# Side-chain changes in a minibinder against a C-type cytochrome

The target is a C-type cytochrome from Hyphomicrobiales.

Target sequence: MADSTSHRARRRLLASVPLLAAALLLPSVQRAPAASLREQIAQCATCHGENGQSQNPDIPSIAGQPKLFVMYQLFFYREGRRKHADMNRIARAMSDADLQAISDHVASLPAPPPATRAIDDPARYRRGAALAEQRFCQSCHNADYSGREQMPRVAGQHEPYLLKALKDYRAGARIGTQAAMAEAVRGLDDAGLGDLAYFLARFRP

Starting binder sequence: MVDLSKYTPEELEDIAFELAMSPSSIKFTIKRIVGRMVKEKGYTREEAEEIVQEILENVKKFEKKVFGVDTKYE

In silico complex, binder last:
Amino acid sequence: MADSTSHRARRRLLASVPLLAAALLLPSVQRAPAASLREQIAQCATCHGENGQSQNPDIPSIAGQPKLFVMYQLFFYREGRRKHADMNRIARAMSDADLQAISDHVASLPAPPPATRAIDDPARYRRGAALAEQRFCQSCHNADYSGREQMPRVAGQHEPYLLKALKDYRAGARIGTQAAMAEAVRGLDDAGLGDLAYFLARFRP
Amino acid sequence: MVDLSKYTPEELEDIAFELAMSPSSIKFTIKRIVGRMVKEKGYTREEAEEIVQEILENVKKFEKKVFGVDTKYE
């Protein structure tokens, strides 16, 4: 069994990639809760609102978010790649089938209407809009900031949630999914992130 | 054959999810990652392209198995 080291070296190079694939392909052997989709949706609604429209400015509205975005965020919470104590605990219990079914449901909900929040500081709104243009936010989030695929809707989202999310990206706190968003917000100070959050929360098409 | 030991498994997963988060801009994202691999890790362009394509195929398998989707990377 003394095969040449060339075969082992070649397999070692390819084996490093299978480690990544194995981590991505390992099934969860955790016992899935017996909860029905209806019960899981009701659990989400206690924080995110009955129709996925949150009344707490620190908790995002999720109605009408793109399905693939929702699936990735729930997967990242379940696996601990995105950190939030409550969402990690809730997502940890989700099976792969739960990720799919919950994401289908969330994506089917009507998106919140265009923002009706007052623009009581037009200069902040204009600065935020200019920053969003300078940083090419629309190239990923759509012209109306409605999101697509893995990029979330950000139009009309709660301002405190947006600001926290932008700060988390700037700080590198969302490992593995943050490179484009971290680049988009690189070098912006707190005032600039504040202007972006103000603008997006009040975005009018 | 390409030596992947220049990356930790976590760094390779970060690349995988960077690709996964950009299906409609995949060509731009591949170019950016390949450029970073060449500049920061010393791969040839051909080596980096081969690695990235293999990672992307694994991403597609993951999405089909875990999410039940066939994401189109264009």
């Amino acid at each position: 069994m003394a095969d040449s080291t060339s075969h082992r070296a070649r397999r070692r190079l390819l084996a490093s990639v299978p480690l990544l694939a194995a981590a991505l392909l390992l099934p969860s052997v955790q016992r899935a809760p017996a909860a029905s989709l209806r019960e899981q949706i009701a659990q989400c609604a206690t924080c995110h609102g009955e129709n996925g429209q949150s009344q707490n400015p620190d908790i995002p509205s999720i109605a009408g978010q793109p399905k693939l975005f929702v699936m990735y965020q729930l997967f990242f919470y379940r696996e601990g790649r995105r950190k939030h104590a409550d969402m990690n605990r809730i997502a940890r219990a989700m099976s792969d089938a739960d990720l799919q079914a919950i994401s289908d449901h969330v994506a089917s909900l009507p998106a919140p209407p265009p923002a009706t929040r007052a623009i009581d500081d037009p200069a902040r709104y204009r600065r935020g809009a200019a920053l969003a243009e300078q940083r090419f936010c629309q190239s990923c989030h759509n012209a109306d900031y409605s999101g697509r695929e893995q990029m979330p809707r950000v139009a009309g989202q709660h301002e405190p949630y947006l600001l926290k999310a932008l700060k988390d990206y700037r700080a590198g706190a969302r490992i593995g999914t943050q490179a484009a968003m971290a680049e988009a917000v690189r070098g912006l100070d707190d005032a600039g992130l504040g202007d972006l959050a103000y603008f997006l929360a009040r975005f009018r098409p | 054959m390409v030596d992947l030991s220049k990356y930790t498994p976590e760094e390779l997963e970060d690349i995988a999810f960077e690709l996964a988060m950009s299906p409609s801009s995949i060509k731009f994202t591949i170019k950016r990652i390949v450029g970073r691999m060449v500049k920061e890790k010393g791969y040839t362009r051909e080596e980096a392209e081969e690695i990235v394509q293999e990672i992307l195929e694994n991403v597609k398998k993951f999405e089909k198995k875990v999410f039940g989707v066939d994401t189109k990377y264009e």

All structures and outcomes here are computed rather than measured, and real binding may differ.

## Methionine in place of Leu12

Leu12, in the binder's first helix, only grazes Leu20 of the target. Methionine in its place appears, in the prediction, to have no effect on binding. Met12 finds no steady partner, and the binder's Met1 and Met21 lose their contacts with target Leu14 and Thr177, respectively. Exchanging one hydrophobic side chain for another probably matters little at so marginal a position. The starting design remains the current lead.

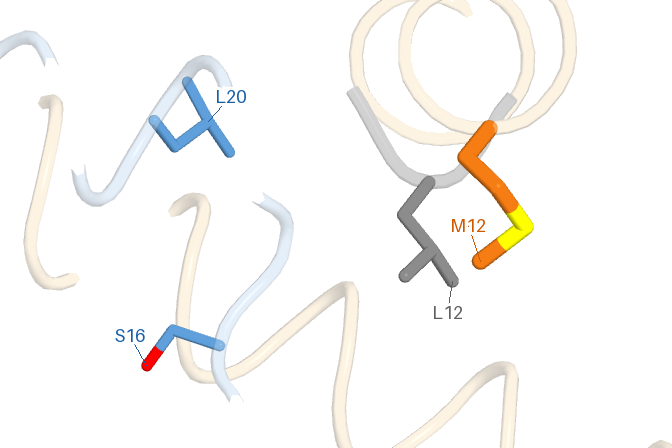
Methionine in place of binder Leu12, near target Ser16 and Leu20, with the old side chain in gray, the new one in orange and the target's residues in blue. Throughout, dashed lines are the polar contacts of just the one model drawn; only those that persist from model to model count as bonds in the text.

## Valine in place of Ser22

Ser22 lies in the loop after the binder's first helix and has no steady contact with the target. With valine here, the predicted outcome for engagement of the target is an improvement. Val22 packs against target Met151, and the binder settles into a different pose. Its Met21 leaves target Tyr72 and Gln150 for Ala180, and its Met1 leaves target Leu14. A branched, nonpolar side chain plausibly suits the neighboring methionine better than a hydroxyl does, although the repositioning may also contribute. This variant becomes the current lead.

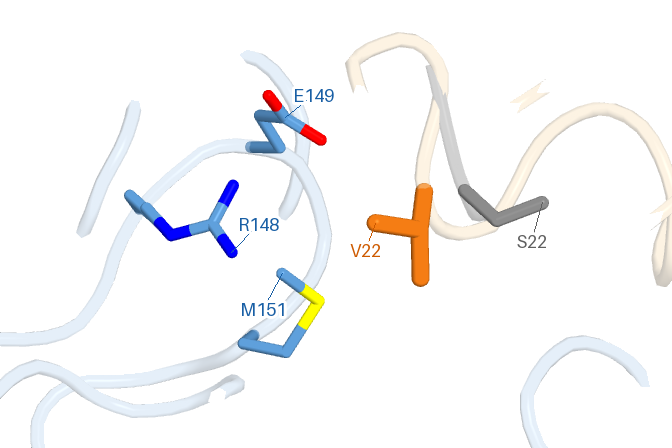
Valine in place of binder Ser22, with target Arg148, Glu149 and Met151.

## Methionine in place of Ser25

Ser25, further along the same binder loop, also lacks a steady partner. The methionine variant's modelled binding outperforms that of the current lead. Met25 just reaches Ser139 and Arg148 of the target. Its longer side chain may cover a little more surface, but such light contacts do not fully explain the gain. Met25 is carried forward alongside Val22.

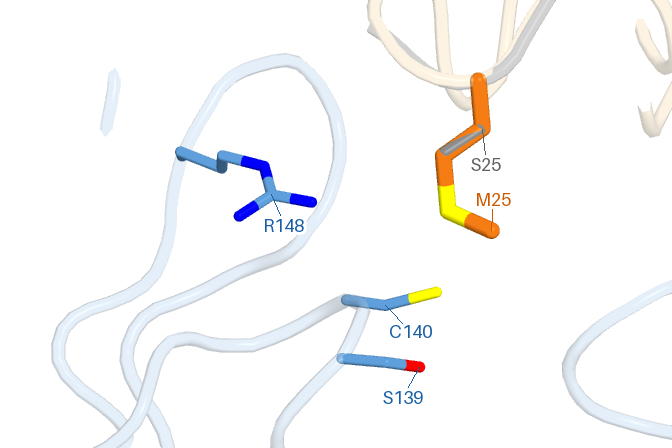
Methionine in place of binder Ser25, with target Ser139, Cys140 and Arg148, and the earlier binder superimposed on the new pose.

## Tyrosine in place of Phe67

Phe67, in the binder's third helix, rests against Met71, Tyr72 and Phe75 on a helix of the target. With tyrosine in its place, predicted affinity drops sharply. Tyr67 touches the same residues, but the pose shifts. The only chemical difference is a hydroxyl, which is probably costly to accommodate in this largely nonpolar patch, where it would give up water without a good replacement. Phe67 stays.

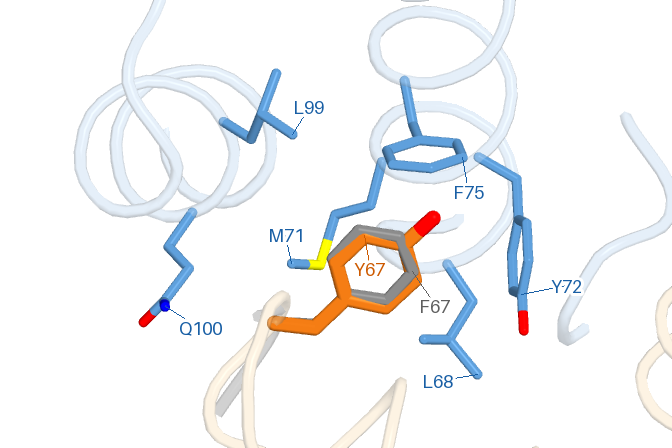
Tyrosine in place of binder Phe67, among target Leu68, Met71, Tyr72, Phe75, Leu99 and Gln100.

## Methionine in place of Glu10

Glu10, early in the binder's first helix, makes no lasting contact with the target. The methionine variant is expected to bind about as well as the current lead. Met10 merely brushes target Arg81, which suggests that the position is too peripheral for either its charge or added hydrophobic surface to count. The change is not kept.

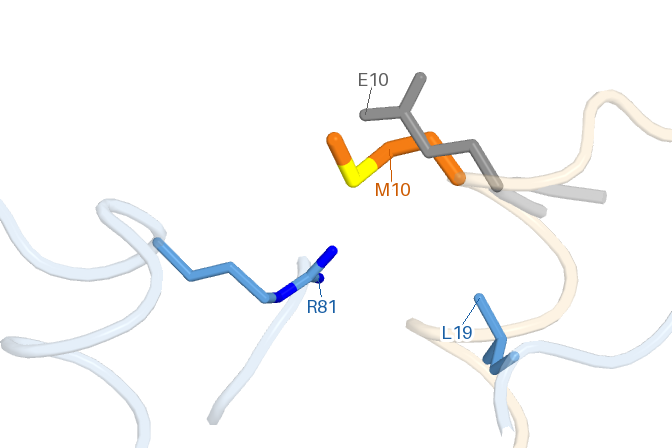
Methionine in place of binder Glu10, with target Leu19 and Arg81.

## Tyrosine in place of Phe62

Phe62, in the binder's third helix, packs against the rings of target Tyr72 and Phe75. Tyrosine in its place appears to impair predicted binding severely. Tyr62 keeps the contact with Phe75 but loses the one with Tyr72. The added hydroxyl may prevent the ring from sitting against both partners, so that, as at position 67, a seemingly conservative change disturbs the aromatic cluster. The current lead retains Phe62.

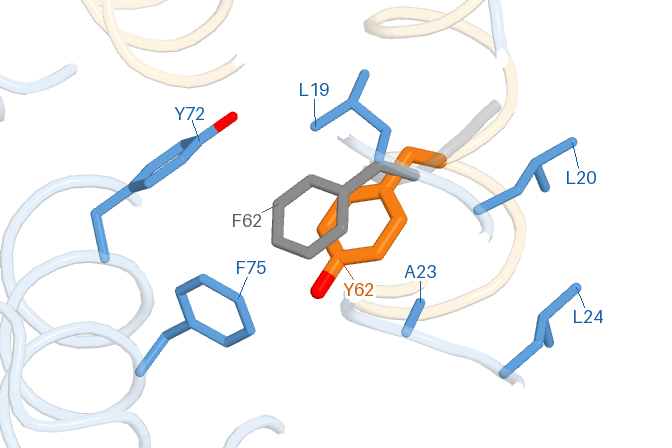
Tyrosine in place of binder Phe62, with target Leu19, Leu20, Ala23, Leu24, Tyr72 and Phe75.

## Aspartate in place of Pro23

Pro23 sits in the binder loop beside Val22 and lies against target Glu149. With aspartate here, the computed outcome for engagement is a large loss. The variant cannot be placed on the target with confidence, so its contacts cannot be described. Aspartate would bring a negative charge close to Glu149 and remove the backbone restraint that proline provides, and either could be responsible. Pro23 stays.

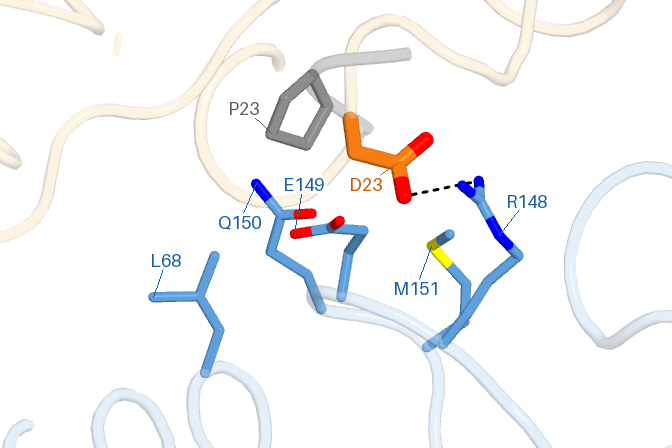
Aspartate in place of binder Pro23, with target Leu68, Arg148, Glu149, Gln150 and Met151.

## Glutamine in place of Ala20 and methionine in place of Glu54

Ala20, near the end of the binder's first helix, touches target Tyr72 and forms a hydrogen bond from its backbone to target Gln150. Glu54, in the third helix, lies against target Leu14. With glutamine and methionine at these respective positions, modelled binding falls far short of the current lead's.

Gln20 preserves the alanine's interactions and adds packing and a further hydrogen bond with Gln150, which the binder's Pro23 now also touches. Met54 has no steady partner. The contacts do not account for so large a loss. Glutamine might crowd a site that suits a small residue, but this variant cannot separate the two changes. Neither is kept.

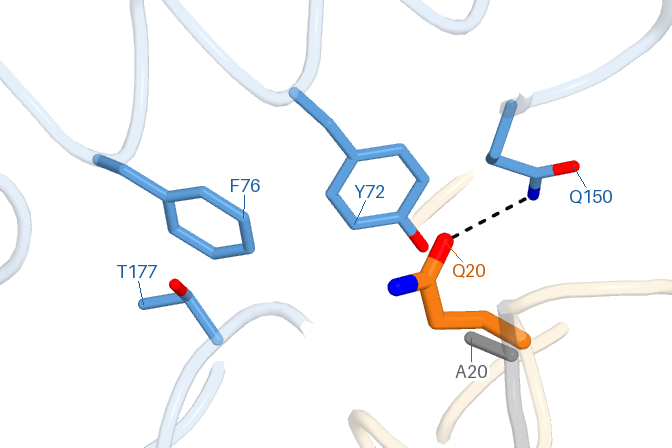
Glutamine in place of binder Ala20, with target Tyr72, Phe76, Gln150 and Thr177.

## Methionine in place of Glu63 and tryptophan in place of Val69

Glu63, in the binder's third helix, both packs against target Tyr72 and forms a hydrogen bond with it. Val69, in the following loop, lightly touches target Lys67 and Met71. With methionine at 63 and tryptophan at 69, predicted affinity goes down steeply, and no reliable arrangement of the complex emerges. Methionine cannot reproduce the carboxylate's hydrogen bond, and tryptophan may be too bulky for the space valine occupies. Either change or both could be at fault, and the current lead is unchanged.

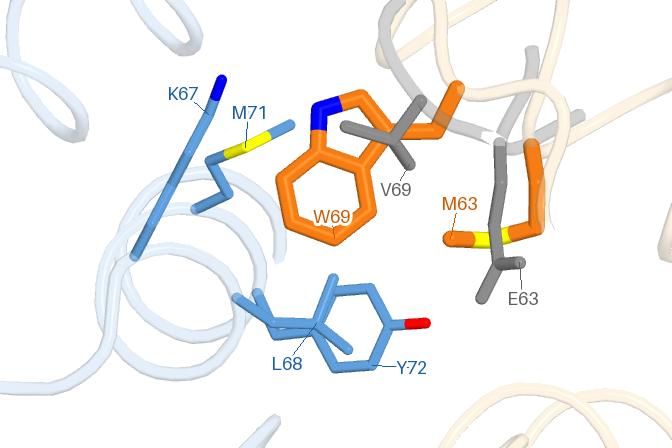
Tryptophan in place of binder Val69 and methionine in place of Glu63, with target Lys67, Leu68, Met71 and Tyr72.

## Lysine in place of Glu54

Here binder Glu54, which lies against target Leu14, is changed on its own. The lysine variant is expected to bind about the same as the current lead. Lys54 makes no steady contact, so both the Leu14 contact and the negative charge seem dispensable. This points toward Gln20 as the likelier cause of the earlier loss with Gln20 and Met54, though it does not prove it. Glu54 is retained.

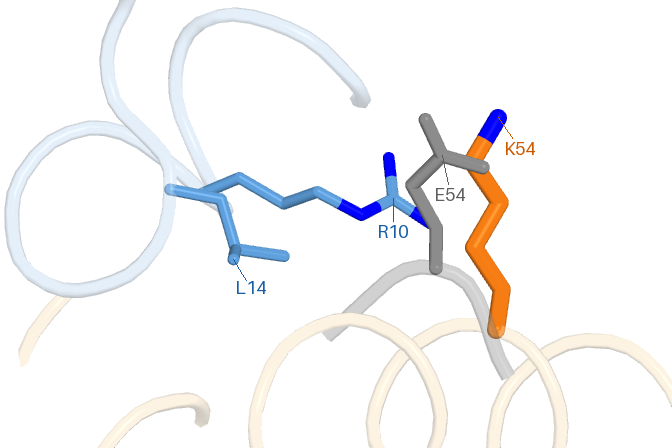
Lysine in place of binder Glu54, with target Arg10 and Leu14.

## Glutamate in place of Met21 and methionine in place of Val38

Met21, at the end of the binder's first helix, packs against target Ala180, while Val38, in the second helix, has no steady target contact. Glutamate at 21 together with methionine at 38 appears to improve predicted binding.

Glu21 lies along target Gln178, Ala179 and Ala180 and forms hydrogen bonds with the backbone of both alanines. These alanines begin a helix, where exposed backbone NH groups and the helix dipole typically favor a carboxylate. Met38 remains without a partner. The contacts make Glu21 the more plausible source of the gain, but neither change is tested alone. Both join the current lead.

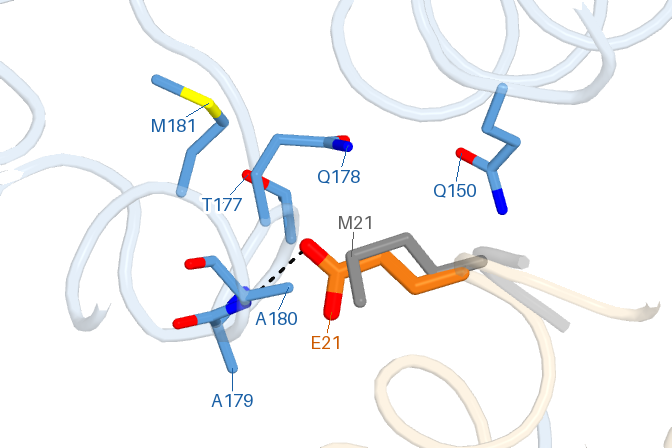
Glutamate in place of binder Met21, with target Gln150, Thr177, Gln178, Ala179, Ala180 and Met181.

## Proline in place of Glu54

In the current lead, binder Glu54 only skims target Val17. With proline in its place, the modelled outcome for engagement is essentially no change. Pro54 has no steady partner, and the binder's Val69 loses its contact with target Met71. As with lysine, the result suggests that the interface depends little on position 54. Proline usually destabilizes the middle of a helix, however, and similar predicted binding does not establish a stable fold. The change is not adopted.

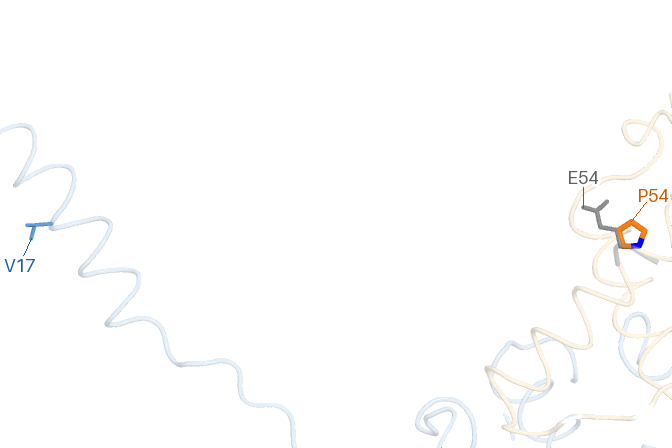
Proline in place of binder Glu54, with target Val17.

## Histidine in place of Phe67

Binder Phe67 still rests against target Met71, Tyr72 and Phe75. The histidine variant's predicted binding underperforms the current lead's by a wide margin. His67 reaches the same residues, so the identity of its partners does not explain the loss. Histidine is smaller than phenylalanine and tyrosine is larger, yet both add polar atoms and both fare poorly. The simplest inference is that this site prefers a wholly nonpolar ring. Phe67 is again retained.

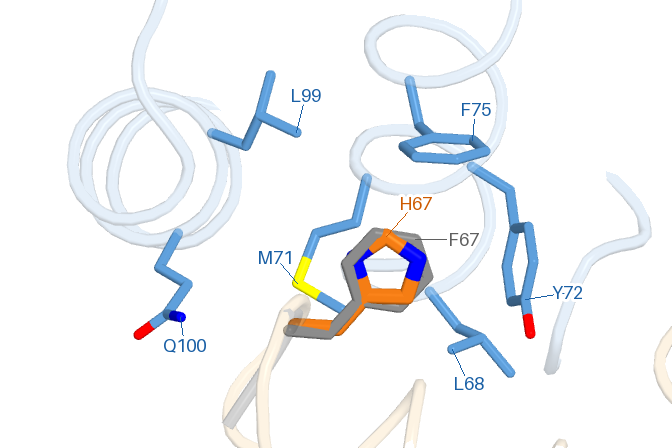
Histidine in place of binder Phe67, among target Leu68, Met71, Tyr72, Phe75, Leu99 and Gln100.

## Serine in place of Asp14

Asp14, in the binder's first helix, forms a salt bridge with target Arg81. With serine in its place, computed affinity holds steady. Ser14 gives up the salt bridge and touches target Gly176 instead. The neighboring binder residue Glu13 also pairs with Arg81, which may make the second acidic side chain redundant. The current lead keeps Asp14.

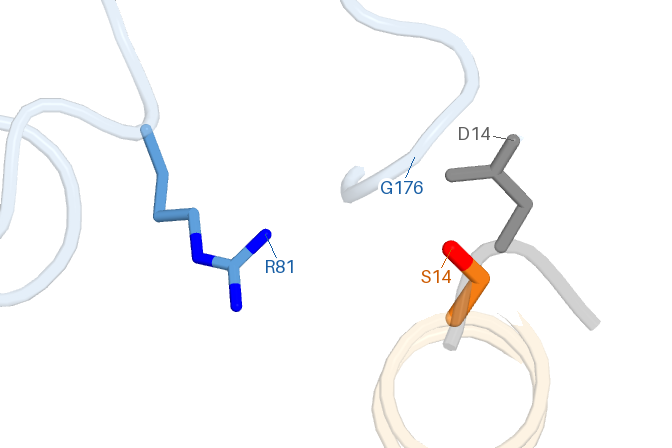
Serine in place of binder Asp14, with target Arg81 and Gly176.

## Glutamine in place of Asn58

Asn58, in the binder's third helix, makes glancing contact with target Val17, Leu19 and Leu20. The glutamine variant is predicted to bind no better and no worse than the current lead. The longer Gln58 packs against target Leu20 and Ala21, the pose shifts, and the binder's Glu50 meets target Leu13. As with positions 12 and 54, contacts with this N-terminal stretch of the target seem to carry little weight. The change is not kept.

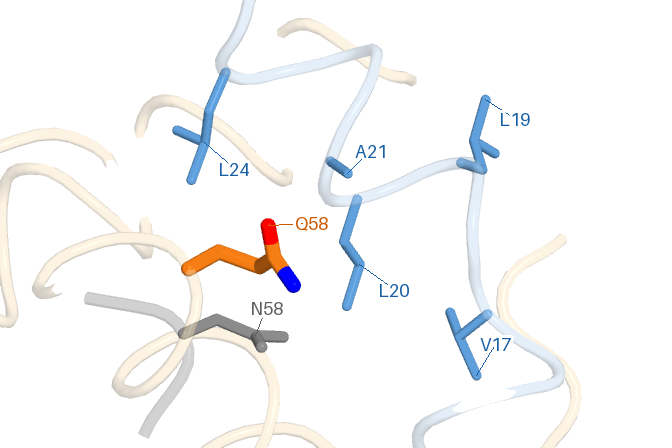
Glutamine in place of binder Asn58, with target Val17, Leu19, Leu20, Ala21 and Leu24.

## The final design

The best design overall carries glutamate in place of Met21, valine in place of Ser22, methionine in place of Ser25 and methionine in place of Val38. Its predicted binding is far better than that of the starting design, and its interface is modelled with confidence.

Final binder sequence: MVDLSKYTPEELEDIAFELAEVPSMIKFTIKRIVGRMMKEKGYTREEAEEIVQEILENVKKFEKKVFGVDTKYE

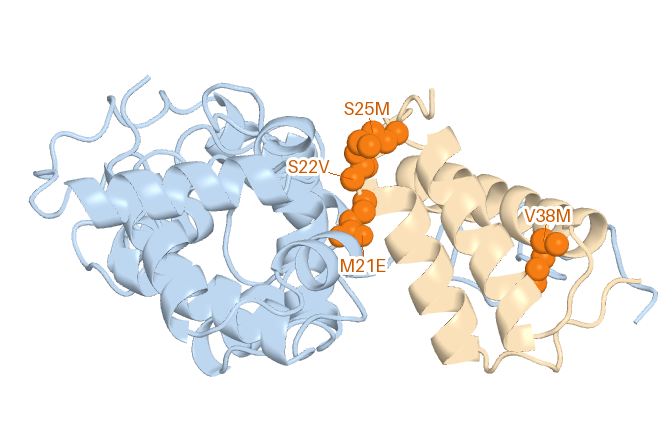
The whole final complex, with the target in pale blue, the binder in pale orange and the side chains that differ from the start as orange spheres.

## What the predictions favor for this target

The interface centers on the target's Met71, Tyr72, Phe75 and Phe76, which are covered between them by the binder's Phe17, Phe62 and Phe67. The predictions favor phenylalanine at 62 and 67, while position 17 is untested. Around this core, binder Ala20 and Glu63 engage target Tyr72, and the backbones of binder Ala20 and Val66 form hydrogen bonds with target Gln150 and Gln100, respectively.

The gains center on binder positions 21 to 25. Here the predictions favor valine at 22 against target Met151, proline at 23 against Glu149 and methionine at 25, with Ser24 forming hydrogen bonds to target Arg148 and Glu149. Glutamate at 21 seems suited to the backbone of target Ala179 and Ala180, although its benefit is seen only together with Met38. The changes tried at binder positions 10, 12, 14 and 58, and the single changes at 54, make little difference.

The predictions argue against polar rings at binder positions 62 and 67 and against aspartate at 23. They also disfavor Gln20 with Met54 and Met63 with Trp69, each judged only as a pair. On this target, retaining or adding contacts does not by itself ensure better predicted binding, and the chemical fit of the side chain appears to matter more.